Substitutions in a helical minibinder directed at a single Cache domain

Target, a single Cache domain-containing protein from Oxalobacteraceae (possibly one domain of the full protein): MKRLMPWMLAMVLGSVTMLAGAQDYERGTADEAVALVKKAIAYYKQHGRDKVAAEVNLRTPLLREKDLYVFIMPLDEGPVIAHGGNAKLVGKRLYDLRDVDGVGFMQKFRDVANSKDGKGWVDYRWPNSLSGKIEPKSTYVERVGDLYFASGIYKPVR

Starting binder, 65 residues: DERRRLLRLVKALLRRAARRAADSDDDDERRDVRDAVRLIRALLRRGPPSSLRQAILMFQIFFGA

Backbone model:
């Protein structure tokens, strides 16, 4: 009667699977997005524009955390310099775009970058690659010289 | 009537873009195209004339048409 404990093995396997899956799909927090942007800015100041853009565009672990990515824009209406979320946007002029609710999110990013503080948050809707849905996103923007750096979070689900 | 034809054309172009990306061995390419297609389809569902213009602009940006 060695009906060994197959359900105990199943429980152990299930637990391991849950831990691995949870780590890959965690949502970044607002503080983590700010920290990631400041990390990208520090890297920019130390290594220059071409190197920080390469780290972002190649999606290296240096400038990624959880579901967070960075993007880099010129202050003018110029093309995207770097985009860690979607490579098809690099080199494209996005200024006139609006989200699914009609929000001119690119214009709002530039307004924040040109504000007195040169930093702040913009709310809009964007695809979440983890959920496969268009979700509310809040993006932190910070100006450095003639560029701004940004990273956004998908608002938490209770 | 002409808006309806343009809607059908954009939807057909999106299906074509999605099929081409599905054949890619690049996981980032498949994800990037999938997200772009979802965004453009969501714009098309909103229904106002400005949403169609935004969908066309986004298609041109994402797919270089």
């Amino acid at each position: 009667m060695k009906r060994l404990m197959p359900w105990m093995l199943a429980m152990v396997l299930g637990s391991v699977t849950m831990l691995a899956g949870a780590q890959d799909y965690e949502r970044g927090t607002a503080d983590e997005a700010v920290a990631l942007v400041k990390k990208a800015i520090a890297y920019y100041k130390q290594h220059g524009r071409d190197k920080v853009a390469a780290e972002v565009n190649l999606r290296t672990p240096l400038l990624r955390e959880k579901d967070l990515y960075v993007f880099i824009m010129p202050l003018d209406e110029g093309p995207v310099i770097a985009h860690g979320g979607n490579a098809k946007l690099v080199g494209k002029r996005l200024y006139d775009l609006r989200d699914v609710d009609g929000v001119g999110f690119m214009q709002k990013f530039r307004d924040v970058a040109n504000s007195k503080d040169g930093k702040g948050w913009v709310d809009y809707r964007w695809p979440n690659s983890l959920s496969g849905k268009i979700e509310p996103k809040s993006t932190y923007v910070e100006r450095v010289g003639d560029l701004y750096f940004a990273s956004g979070i998908y608002k938490p689900v209770r | 009537d002409e808006r309806r034809r343009l809607l059908r054309l954009v939807k057909a172009l999106l299906r074509r873009a999605a099929r081409r990306a599905a054949d890619s061995d690049d996981d980032d390419e498949r994800r990037d195209v999938r997200d772009a297609v979802r965004l453009i389809r969501a714009l098309l569902r909103r229904g106002p004339p400005s949403s169609l213009r935004q969908a066309i602009l986004m298609f041109q940006i994402f797919f270089g048409a």

The starting binder met the target through its second and third helices. Helix 2 ran past target R59, N86–K88, W126–I134, V100 and D101, while helix 3 lay against target N86–L89 and the loop from K92 to R98. All structures and binding outcomes described here came from computation, and none was measured. Each design was built from, and compared with, the best design up to that point, called the reference. Substitutions always refer to the binder.

1. R31→Q, D35→G and F62→L together were predicted to weaken binding greatly. In the starting binder, R31 and D35 on helix 2 had touched target S129, with D35 also hydrogen-bonding to it and resting on target P127. F62 on helix 3 had covered target N86 and L89. The variant could not be placed reliably. Glycine removes a side chain and destabilizes helices, and leucine offers less surface than phenylalanine, but their effects could not be separated.

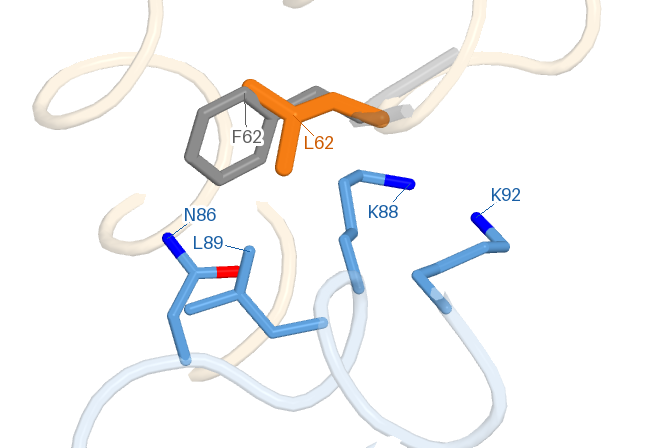
F62→L near target N86, K88, L89 and K92, with the variant laid onto the earlier pose (old side chain gray, new orange, target residues blue). Here and below, any dashes link polar atoms that lie close in one sampled model; a bond that most other predictions lack is treated as absent in the text.

2. With D28→E, V33→F and D35→E, the design was expected to be a much weaker binder. These helix 2 positions had provided, respectively, a salt bridge to target R59, packing against target K88 and the hydrogen bond to target S129. Every replacement was larger, so crowding was possible, although the binding mode was too uncertain to show it.

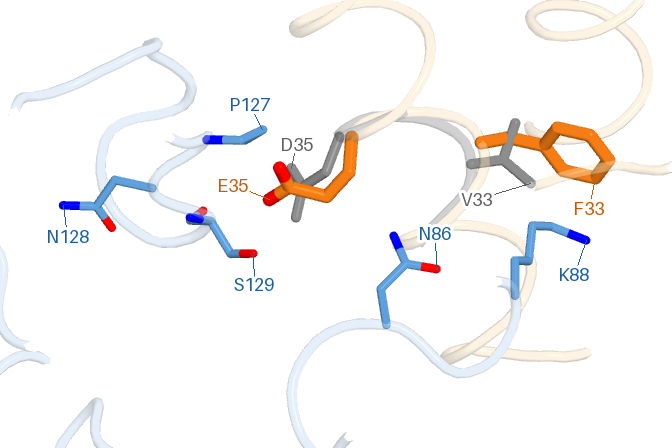
D35→E and V33→F near target N86, K88 and P127–S129, with the variant laid onto the earlier pose.

3. M58→Y, on helix 3, was predicted to strengthen binding. Methionine had touched only target L97. Tyrosine kept that contact, reached target R98 and W126, and hydrogen-bonded to the R98 backbone. A broad ring with a polar tip apparently suited this mixture of nonpolar side chains and exposed backbone, outweighing the loss of a hydrogen bond from binder R34 to the target S129 backbone. This design became the reference.

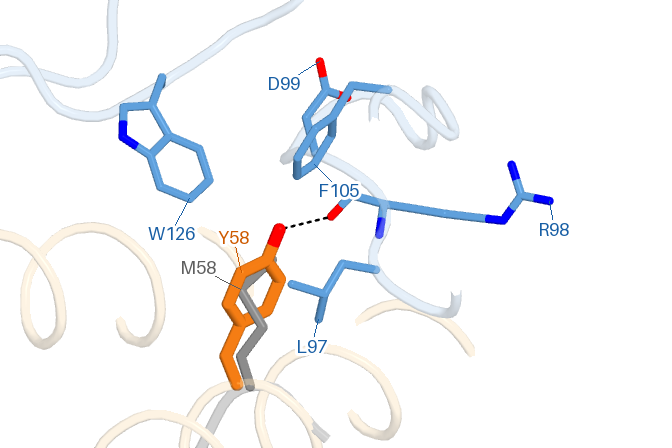
M58→Y with target L97, R98, D99, F105 and W126.

4. Y58→V was predicted to be very harmful. Valine only grazed target L97, and the contacts with target R98 and W126 disappeared, including the hydrogen bond. The short, branched side chain probably could not span the distance that tyrosine had covered.

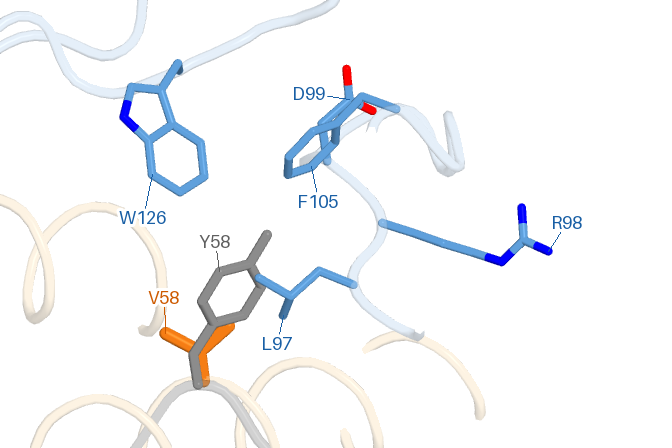
Y58→V with target L97, R98, D99, F105 and W126.

5. The design carrying R38→M and Q54→R was predicted to bind far worse. On helix 2, methionine gave up arginine's hydrogen bond to the target G132 backbone but packed more widely, against target P127 and G132–I134. On helix 3, Q54 had lain against target L97 and R98 and hydrogen-bonded to the backbone of D96 and R98; arginine bonded to the target D99 backbone instead. The poorer fit to this loop was a plausible cause, but neither substitution was tested alone.

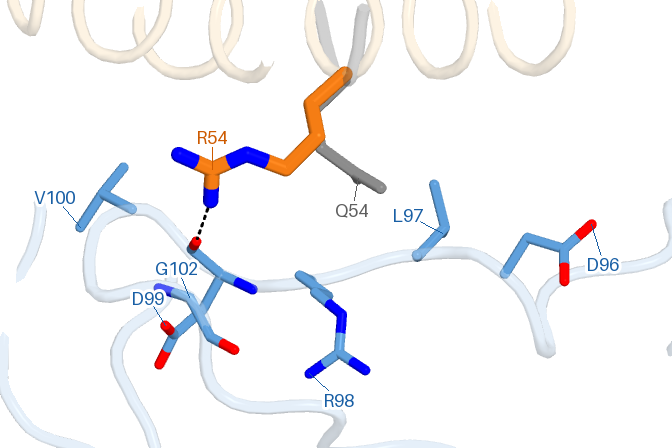
Q54→R beside target D96–V100 and G102.

6. Pairing D32→Y with Y58→I was predicted to weaken binding severely, and no dependable pose emerged. Binder D32, on helix 2, had formed a salt bridge with target R59 and hydrogen bonds with target N86 and the A87 backbone. Tyrosine lacked its charge and compact shape, while isoleucine, like valine, lacked the ring and hydroxyl of Y58. Either change could have been responsible.

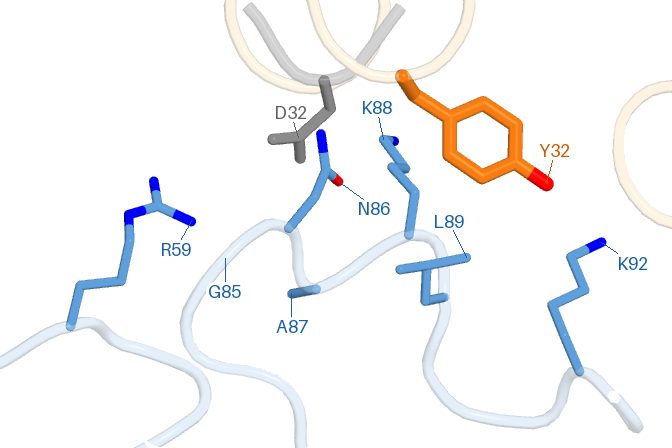
D32→Y with target R59, G85–L89 and K92.

7. A42→P with I61→L was expected to give a far weaker binder. Binder A42 had only brushed target V100 and I134, whereas I61 on helix 3 had sat against target K92, L94 and L97. The model did not settle on a placement. Proline within helix 2 may have distorted it, though a contribution from leucine's different branching could not be excluded.

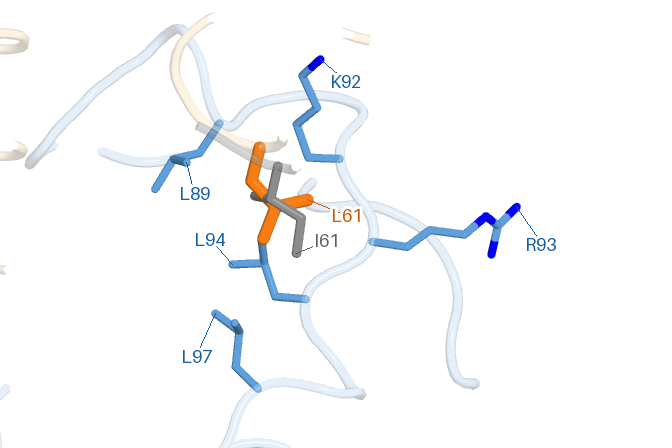
I61→L with target L89, K92, R93, L94 and L97.

8. D32→N and Q54→N were predicted to be strongly harmful in combination. The binder shifted on the target: its N32 made no lasting contact, and its N54 only skimmed target D96 and L97. Asparagine is close to aspartate in size but uncharged, so losing the salt bridge to target R59 may have loosened helix 2. The shorter side chain at 54 could also have contributed.

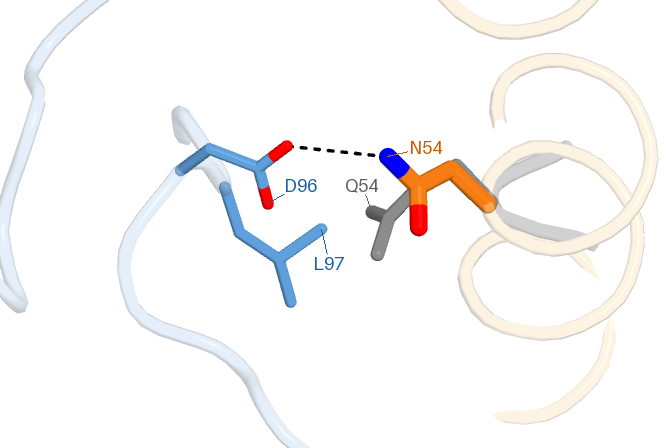
Q54→N near target D96 and L97, with the old binder laid onto the new pose.

9. A design combining R31→E, D35→A and Q54→N was predicted to bind much worse. Glutamate removed a positive charge that had been close to target R59, which might have seemed favorable, but alanine could not reproduce the hydrogen bond from binder D35 to target S129. Position 54 was also shortened. With no trustworthy pose, the cause remained unresolved.

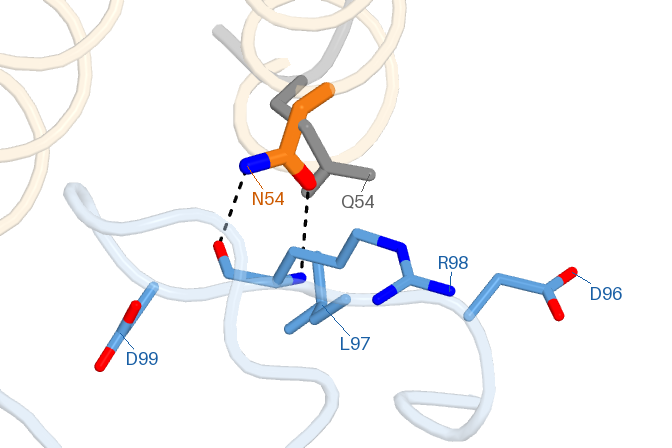
Q54→N beside target D96–D99.

10. L7→R and A42→E were jointly predicted to be helpful. Position 7, on helix 1, had no persistent target contact before or after. At 42, glutamate packed against target V100 and I134, which alanine had scarcely reached, presumably using the nonpolar part of its longer side chain. This was the more visible explanation, although it was not isolated. Both substitutions entered the reference.

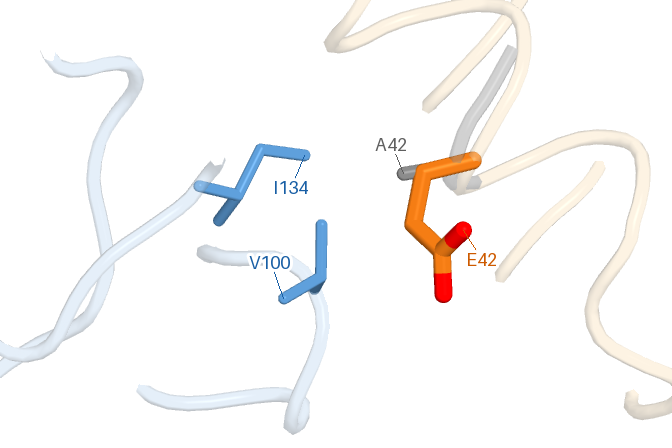
A42→E with target V100 and I134.

11. The design with A18→I, D35→Q and R38→L was expected to be a stronger binder. Position 18, on helix 1, stayed off the interface. Glutamine at 35 retained the hydrogen bond to target S129 and the packing on P127, and added hydrogen bonds to target N86 and the P127 backbone. Its amide can both donate and accept, which may have let it link these parts of the site. Leucine at 38 exchanged arginine's hydrogen bond to target G132 for packing on P127, while still touching G132. All three were carried forward in the new reference, with their individual shares unknown.

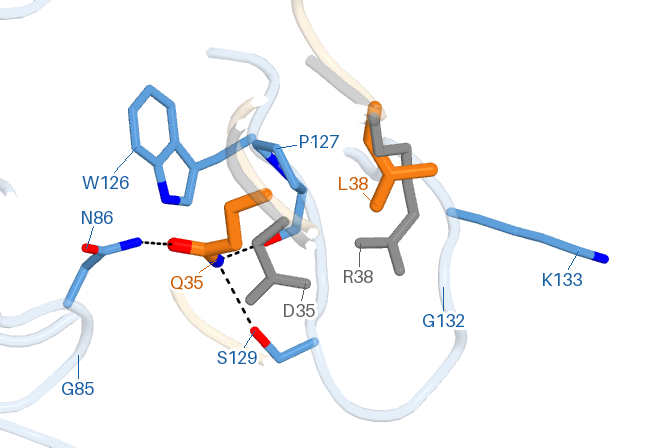
D35→Q and R38→L with target G85, N86, W126, P127, S129, G132 and K133.

12. Q35→L alone was predicted to weaken binding sharply. Leucine lay against target P127, N128 and S129 but could make none of glutamine's side-chain hydrogen bonds. Binder D32 also lost its hydrogen bonds to target N86 and A87, and binder F62 lost contact with N86. Polar bonding at 35 therefore appeared to support neighboring contacts in a way that nonpolar packing did not.

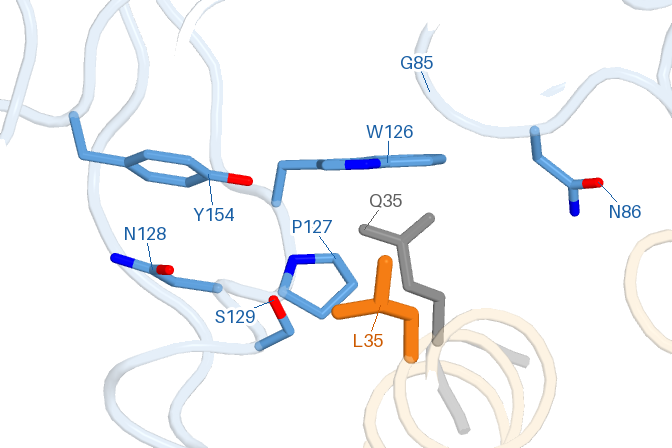
Q35→L with target G85, N86, W126–S129 and Y154.

13. V33→L, R34→E and I61→V were predicted to be harmless together, without offering a gain. Leucine at 33 pressed against target K88, which valine had only brushed in the reference, and binder E29 gained packing there too. Position 34 held no regular target contact with either charge. Valine at 61 kept target K92 and L97 but lost L94, and binder L57 lost contact with L97. The reference was retained.

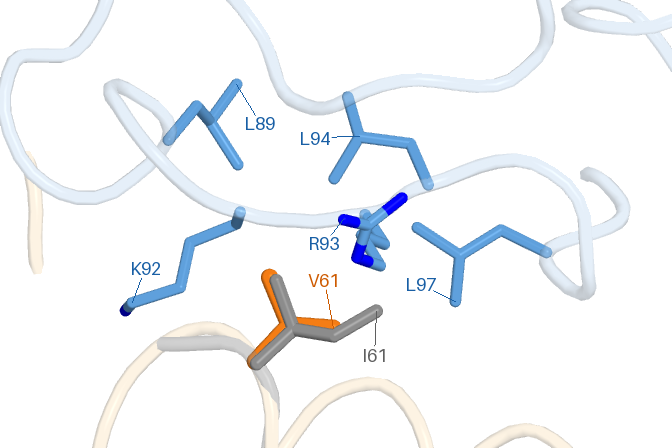
I61→V, from the triple substitution, with target L89, K92, R93, L94 and L97.

14. On its own, I61→V was predicted to leave binding essentially unchanged. Valine again lost target L94 but preserved the packing on K92 and L97 and the hydrogen bond from its own backbone to K92. Binder L57 left target L97, while binder Y58 picked up packing on target R98. The L94 contact thus seemed dispensable, and isoleucine stayed in the reference.

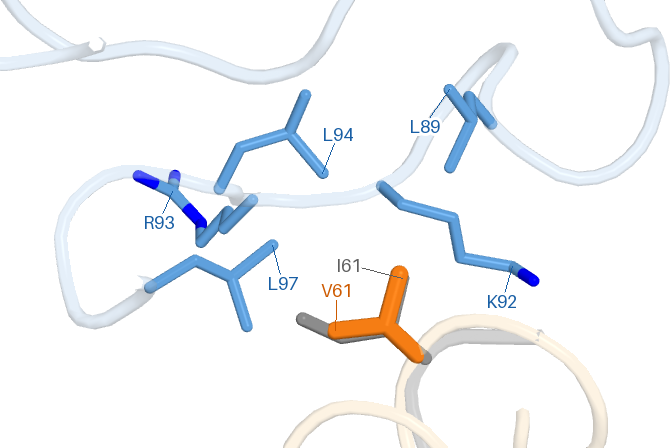
I61→V with target L89, K92, R93, L94 and L97.

15. Q54→N was predicted to bind about as well as the reference, and was not adopted. The shorter amide kept its packing and hydrogen bond with target R98 while giving up D96 and L97. This tolerance suggested that the accompanying substitutions had mattered more in designs 8 and 9, although those were built on an earlier reference.

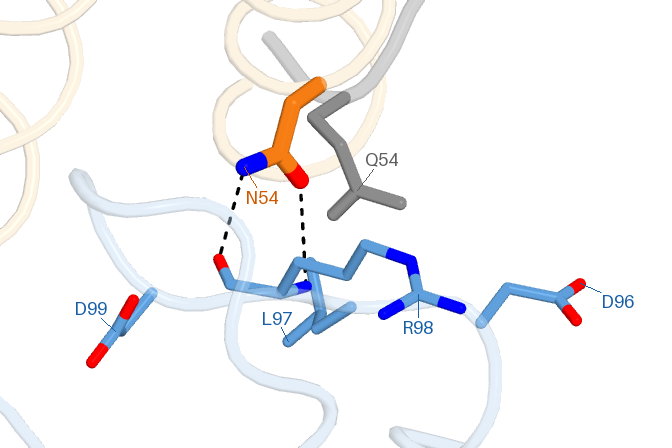
Q54→N beside target D96–D99.

16. R34→E, R45→E and Q54→N were together predicted to be neutral for binding. Neither of the helix 2 positions engaged the target consistently before or after, which probably explained why their charges could be reversed. Binder N54 again rested on target R98 and hydrogen-bonded to its backbone. The reference did not change.

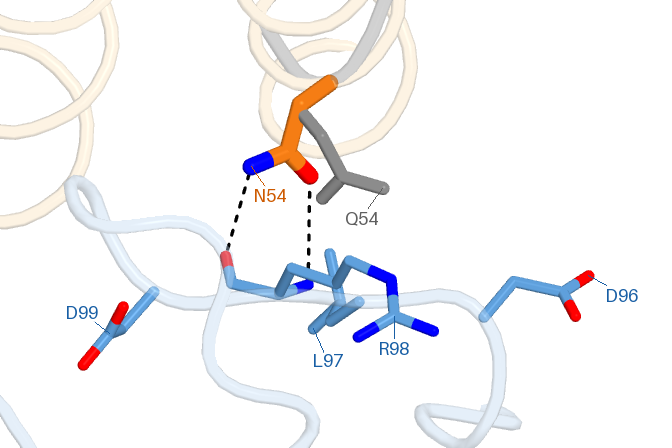
Q54→N, from the triple substitution, beside target D96–D99.

Design 11 was the best overall, carrying L7→R, A18→I, D35→Q, R38→L, A42→E and M58→Y. Its interface was modelled with confidence, and it was predicted to bind far better than the starting design.

Final binder: DERRRLRRLVKALLRRAIRRAADSDDDDERRDVRQAVLLIRELLRRGPPSSLRQAILYFQIFFGA

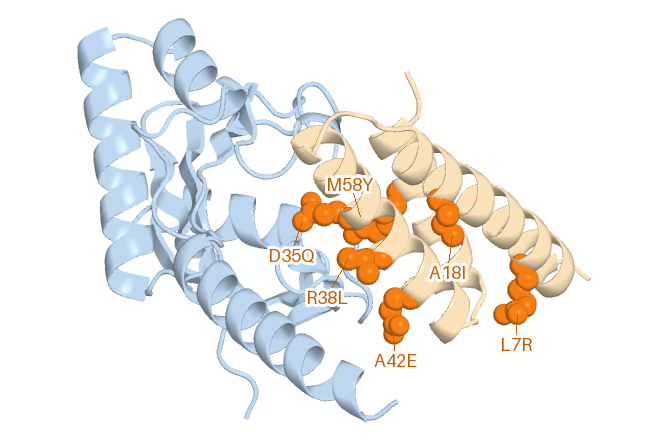
The final complex, with the target pale blue, the binder pale orange and side chains that differ from the start as orange spheres.

The predictions favored a binder with polar anchors on helix 2 and broad packing on helix 3. Single substitutions gave the clearest evidence. Position 58 did best with tyrosine, reaching target L97, W126 and the R98 backbone. Position 35 did best with glutamine, bonding to target N86, S129 and the P127 backbone. Polarity alone was no guarantee there, since the design containing glutamate fared poorly.

With less direct support, the predictions favored keeping binder D32 against target R59, N86 and A87, L38 against target P127, E42 against target V100 and I134, and F62 against target N86 and L89. Binder D28, E29 and R46 supplied salt bridges to target R59, K88 and D101, and L39 packed on target W126, but none was varied alone. Position 54 accepted glutamine or asparagine, position 61 accepted isoleucine or valine, and positions 34 and 45 tolerated charge reversal.

The clearest changes to avoid were a short, branched residue at 58 and leucine at 35. Glycine or alanine at 35, loss of the charge at 32, proline at 42 and arginine at 54 were also suspect, though each appeared only alongside other substitutions in designs predicted to bind much worse.